# Side chain by side chain: a nanobody against a bacterial transporter

The surface this nanobody covers is a mostly helical patch on a bacterial transporter, possibly a single domain of it. Methionines, a tyrosine and a leucine lie among charged side chains, both acidic and basic.

Target sequence: MHAAGPKNPLHGITLQMIVTQLVEHYGWEMLGRMIPINCFNWQPSIKSSLVFLRRTPWARDKVEALYLDSLPDMKAGEQGKEQDSGEDALKES

Starting nanobody: QLQLVESGGGLVQAGGSMRLSCAASRNSGGFMMGWHRQAPGKQRELVAKIFSSFTLYADSVKGRFTISRDNTKNTVYLQMNSLKVEDTAVYYCAALVFEEIKQYWGQGTQVTVSS

All structures and outcomes here are computed predictions, and none is a laboratory measurement. Numbering runs sequentially along each chain, without an antibody scheme. Each step changes the template, meaning the best design so far.

## Step 1: F54M and L56R

With F54M and L56R, affinity is estimated to be far lower than the starting template's. In the binder's CDR2, Phe54 rests on target Tyr26 and Met30, and Leu56 on target His25 and Asp73. The variant loses a ring, gains a charge and cannot be placed reliably, so either change could be responsible.

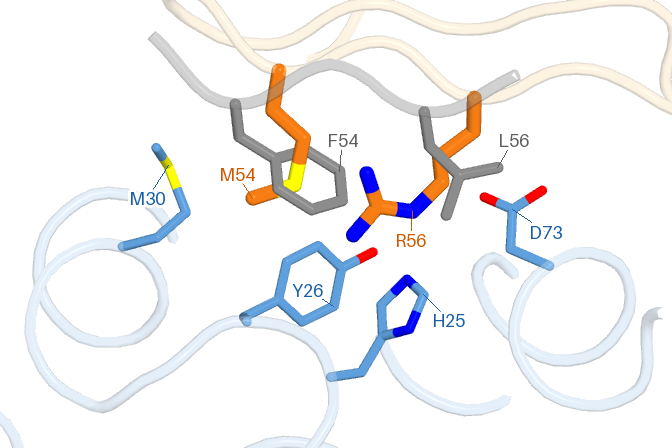
F54M and L56R, with old side chains gray, new ones orange, and target His25, Tyr26, Met30 and Asp73 blue. Each close-up shows one of several predicted models, with close polar atoms joined by dashes; the discussion ignores those that don't recur across predictions.

## Step 2: M32K

Set against the template, M32K shows far inferior predicted binding. Met32 in CDR1 nestles against target Tyr26 and Met34. The variant's position is uncertain, but burying a charged lysine against those largely nonpolar neighbors is probably costly.

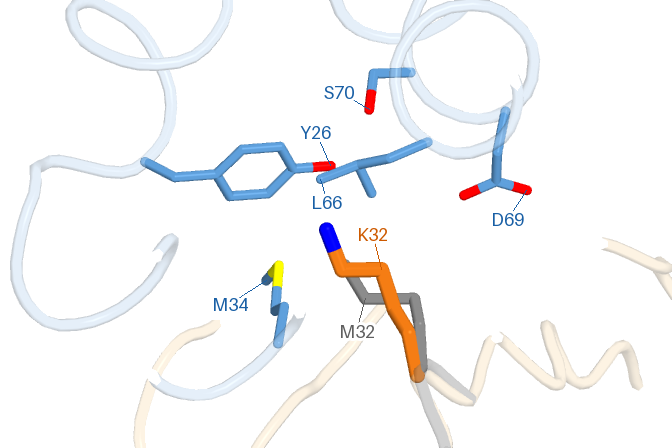
M32K laid onto the template's pose, near target Tyr26, Met34 and Leu66.

## Step 3: K49N and Q103N

Under K49N and Q103N, the interface is expected to become much weaker. Binder Lys49 forms salt bridges with target Asp69 and Asp73 and a hydrogen bond to the Asp69 backbone, while binder Gln103 also hydrogen-bonds to Asp69. Short, neutral asparagines may fail to keep these links, though no dependable pose confirms it.

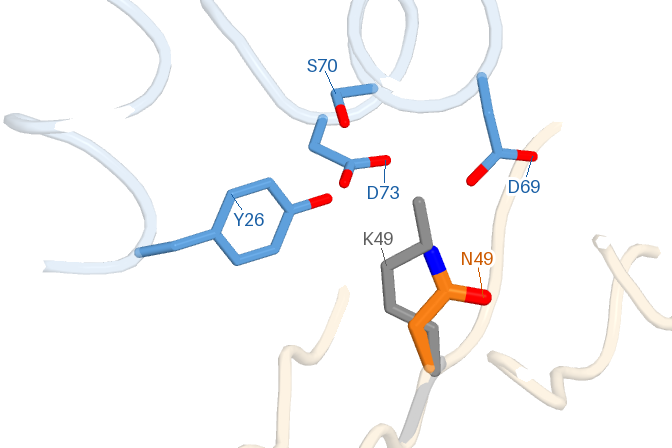
K49N laid onto the template's pose, near target Tyr26, Asp69 and Asp73.

## Step 4: S52D and F54L

The variant with S52D and F54L has a higher estimated affinity and becomes the template. Binder Asp52 turns serine's hydrogen bond with target Arg33 into a salt bridge. Binder Leu54 lies against target Glu29, Met30 and Arg33, where phenylalanine meets Tyr26 and Met30.

The pose also shifts. Binder His36 gains a hydrogen bond to target Asp73, binder Lys49 trades its links to target Asp69 for a hydrogen bond to Tyr26, and binder Leu56 leaves Asp73. Neither change can take the credit alone.

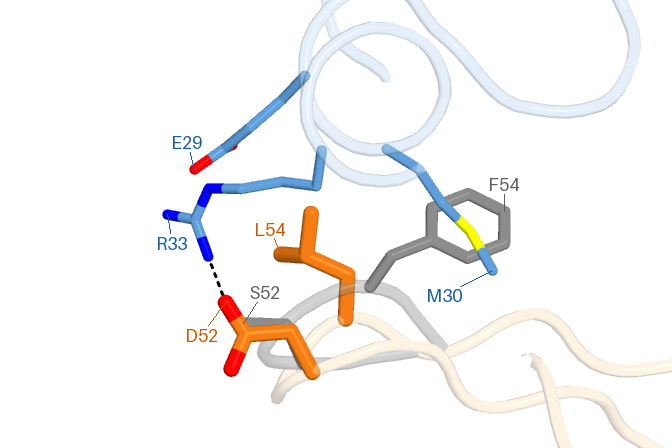
S52D and F54L by target Glu29, Met30 and Arg33, with the old binder laid onto the new pose.

## Step 5: L54V

Compared with the new template, L54V is predicted to bind far less well. Binder Leu54 reaches target Glu29, Met30 and Arg33, whereas the valine variant finds no clear seat. Valine is also nonpolar, but it is shorter and branches nearer the backbone, which suggests that reach and shape matter here.

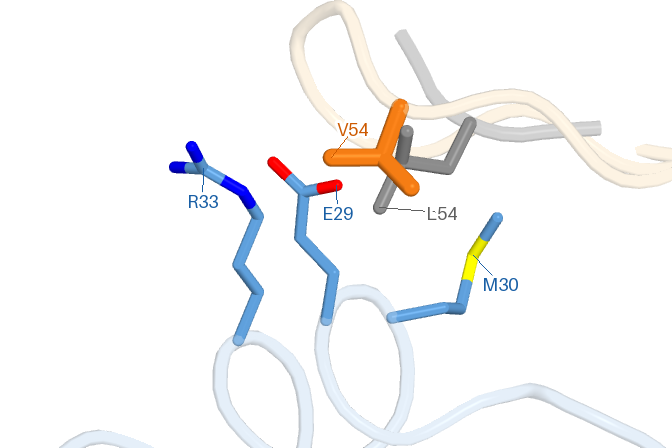
L54V beside target Glu29, Met30 and Arg33.

## Step 6: F51W

F51W is expected to weaken the interface greatly. Phe51 in CDR2 sits against target Met30, Arg33 and Met34. Tryptophan's larger double ring may not fit that space, although the variant's geometry is too uncertain to show a clash.

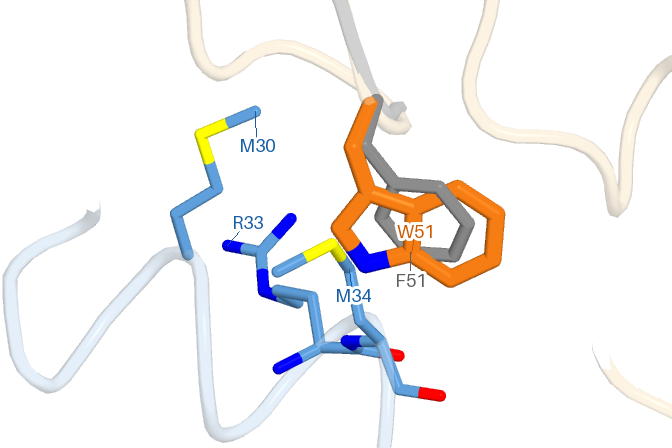
F51W laid onto the template's pose, by target Met30, Arg33 and Met34.

## Step 7: F98Y

The F98Y variant's affinity is estimated to be far below the template's. Phe98 in CDR3 presses on target Met34 and Leu66. Tyrosine adds only a hydroxyl, yet no convincing complex emerges, perhaps because that polar group lacks a partner on this oily patch.

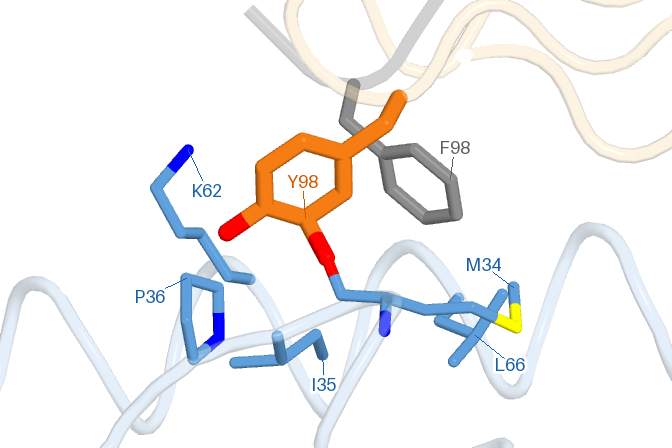
F98Y among target Met34, Ile35, Lys62 and Leu66.

## Step 8: L96N

Against the template, L96N gives inferior modelled binding. Binder Leu96 leans on target Asp69, and asparagine keeps that contact while adding a hydrogen bond. However, the pose shifts and binder Phe98 loses target Met34. The new bond apparently does not repay the lost nonpolar packing.

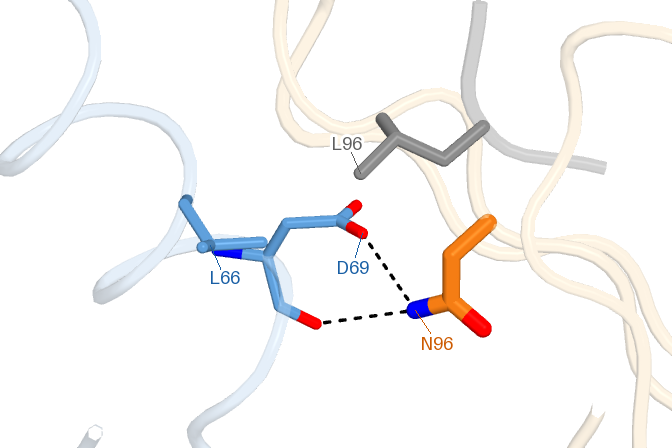
L96N next to target Leu66 and Asp69.

## Step 9: L56H

Under L56H, the predicted interface becomes much weaker. In this template, binder Leu56 lies across target His25 and Tyr26. The variant has no trustworthy placement, but a flat, more polar histidine plausibly fits those rings less well than leucine.

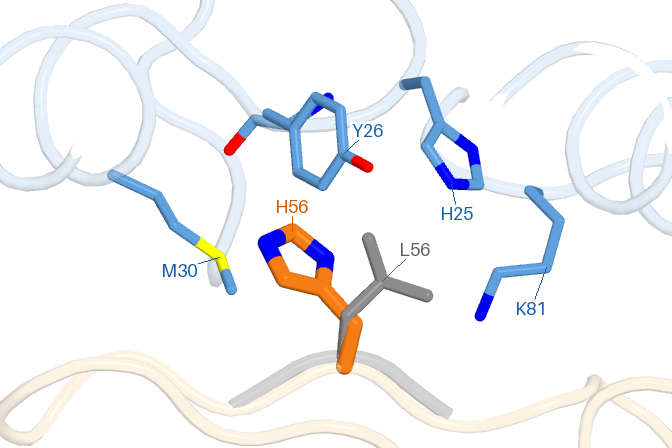
L56H laid onto the template's pose, near target His25, Tyr26 and Met30.

## Step 10: L56D and F98V

With L56D and F98V, estimated affinity falls far below the template's. Aspartate puts a charge where binder Leu56 meets target His25 and Tyr26, and valine shortens the side chain covering target Met34 and Leu66. Either could spoil the packing, and the new contacts remain unresolved.

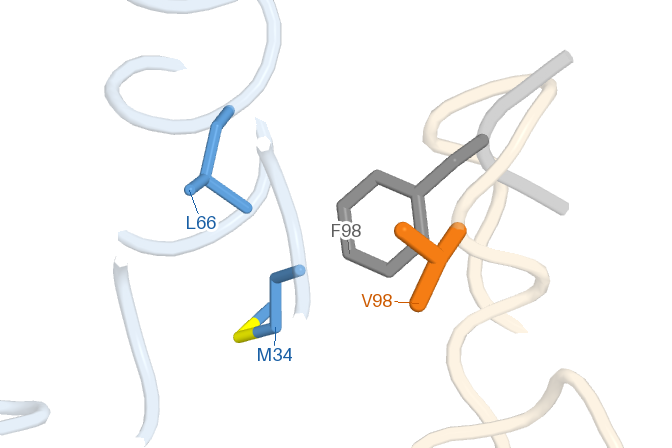
F98V beside target Met34 and Leu66.

## Step 11: I50W and F98Q

Set against the template, I50W with F98Q is far inferior in computed binding. Binder Ile50 only grazes target Met30, while binder Phe98 covers Met34 and Leu66. Added bulk at 50 or a polar amide at 98 could be at fault, and there is no reliable structure to tell them apart.

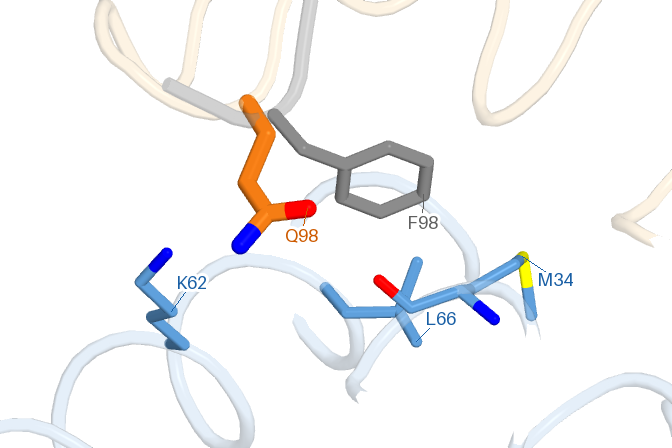
F98Q laid onto the template's pose, near target Met34, Lys62 and Leu66.

## Step 12: L54K

L54K is predicted to leave the interface much weaker. Lysine might seem a partner for target Glu29, but binder Leu54 also touches target Met30 and Arg33. A positive charge probably suits neither the methionine nor the arginine, though where it would settle is unclear.

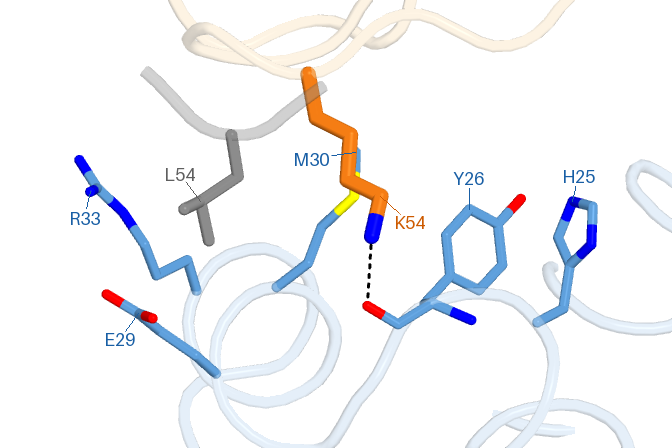
L54K among target Tyr26, Glu29, Met30 and Arg33.

## Step 13: Y57W and F98W

The variant with Y57W and F98W has a far lower estimated affinity than the template. Binder Tyr57 merely brushes target Lys81, so crowding where binder Phe98 meets target Met34 and Leu66 is a plausible cause. With paired changes and an uncertain pose, that remains an inference.

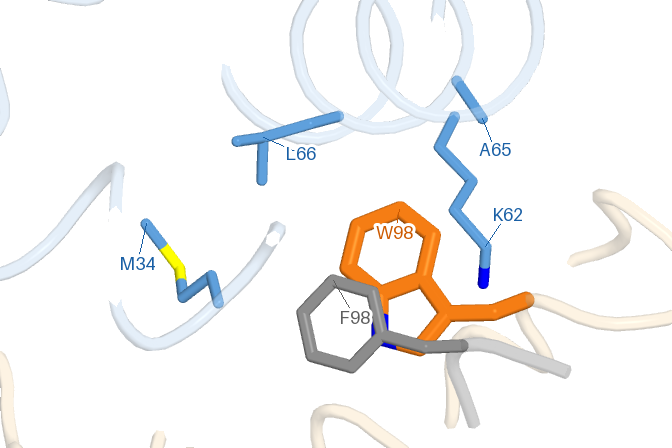
F98W near target Met34, Lys62, Ala65 and Leu66.

## Step 14: A58Y and F98Y

Next to the template, A58Y with F98Y shows far poorer predicted binding. Binder Ala58 has no lasting target contact, and position 98 again gains a hydroxyl where phenylalanine meets target Met34 and Leu66. The complex is poorly defined. F98Y alone already causes a large loss, and A58Y does not rescue it.

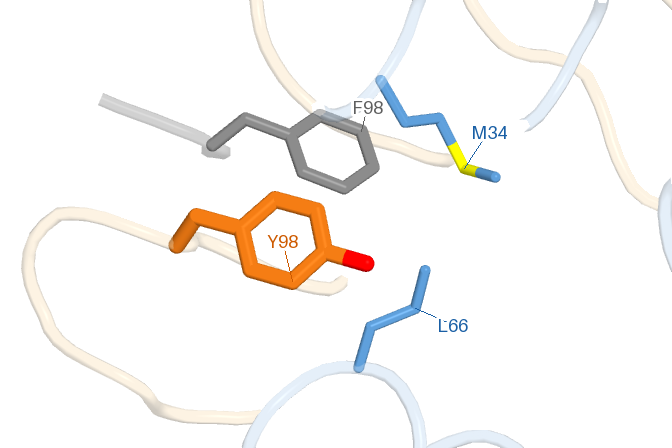
F98Y beside target Met34 and Leu66.

## Step 15: S53E

Under S53E, the interface is expected to become stronger, and the change joins the template. Binder Ser53 hardly reaches target Arg33, but the longer glutamate forms a salt bridge with it, alongside binder Asp52. That attraction seems to outweigh having the like charge of target Glu29 nearby.

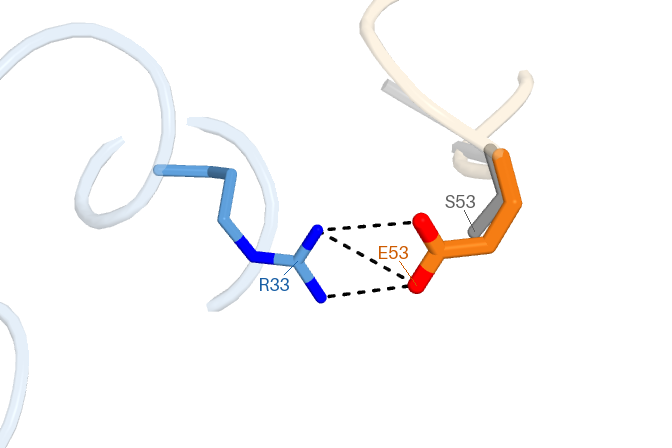
S53E next to target Arg33.

## Step 16: F98M and Q103E

With F98M and Q103E, affinity is estimated to be far higher, and both changes enter the template. Binder Met98 keeps the contact with target Met34, gives up Leu66 and gains a backbone hydrogen bond with target Lys62. A flexible, nonpolar chain may let CDR3 settle more comfortably.

Binder Gln103 rests against target Asp69, and glutamate puts a like charge beside that aspartate. This contact does not explain the gain, and neither change is tested alone.

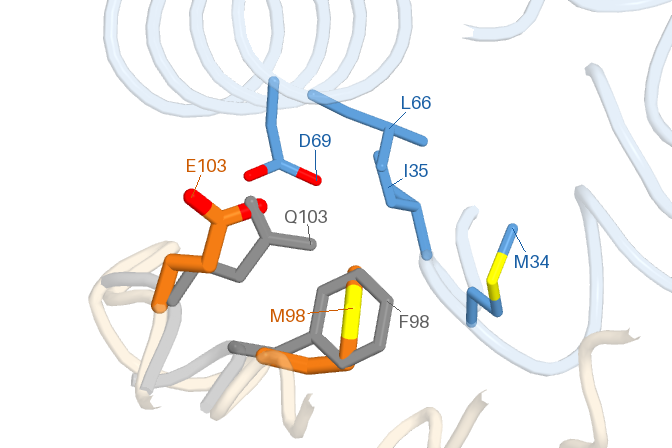
F98M and Q103E by target Met34, Leu66 and Asp69, with the old binder laid onto the new pose.

## Step 17: A58R

A58R is about level with the template in predicted binding and is not carried forward. Binder Ala58 makes no steady contact, and arginine only skims target Ala76, apparently too lightly to matter.

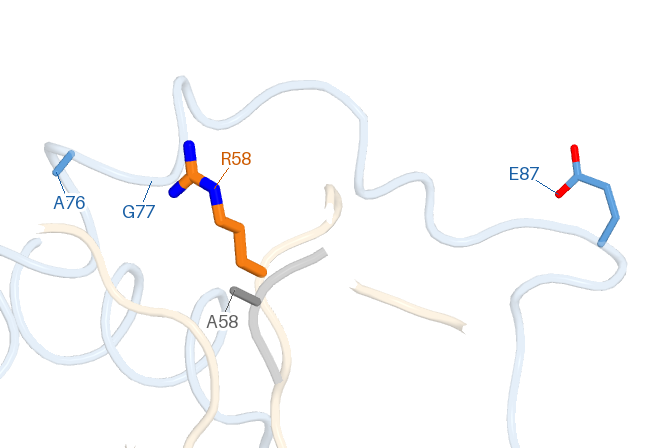
A58R near target Ala76, Gly77 and Glu87.

## Step 18: L56H and A58W

Under L56H and A58W, the modelled interface becomes much weaker. Binder Trp58 gains contacts with target Ala76, Gly77 and Gly80. Binder His56, however, only brushes target His25 and Met30, losing leucine's packing against His25 and Tyr26. Given how L56H fares alone on an earlier template, the added contacts likely cannot offset that loss.

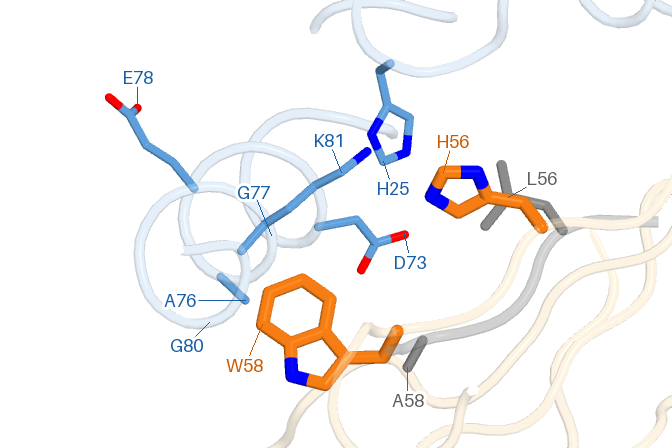
L56H and A58W near target His25, Ala76, Gly77 and Gly80.

## What this target wants from a binder

The best design is the template from step 16, carrying S52D, S53E, F54L, F98M and Q103E. It is predicted to bind far better than the start, with a confidently modelled interface.

Final nanobody: QLQLVESGGGLVQAGGSMRLSCAASRNSGGFMMGWHRQAPGKQRELVAKIFDELTLYADSVKGRFTISRDNTKNTVYLQMNSLKVEDTAVYYCAALVMEEIKEYWGQGTQVTVSS

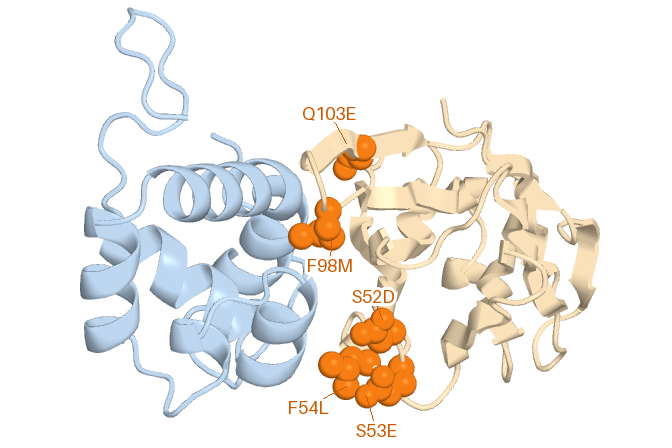
The final complex, with the target pale blue, the binder pale orange and side chains that differ from the start as orange spheres.

The predictions favor well-fitted nonpolar side chains over target Tyr26, Met30 and Met34, supplied by binder Met32, Phe51, Leu54, Leu56 and Met98. Nearby, binder Leu96 rests on target Asp69, and binder Ile101 on target Lys62 and Ala65. Met98 is favored together with Glu103, whose own contribution is unknown.

Around that core, they favor complementary polar groups. Acidic binder residues at 52 and 53 pair with target Arg33. Binder Lys49 forms a salt bridge with target Asp73 and hydrogen-bonds to target His25 and Tyr26, while the binder's framework His36 and Leu46 also meet Asp73.

On the binder, the predictions argue against lysine at 32 or 54, valine at 54, tryptophan at 51, histidine at 56, asparagine at 96 and tyrosine at 98. Larger side chains at 58 show no benefit in the variants tried. Overall, they favor keeping the central packing nonpolar and snug, with added charge at its edge where an opposite charge is within reach.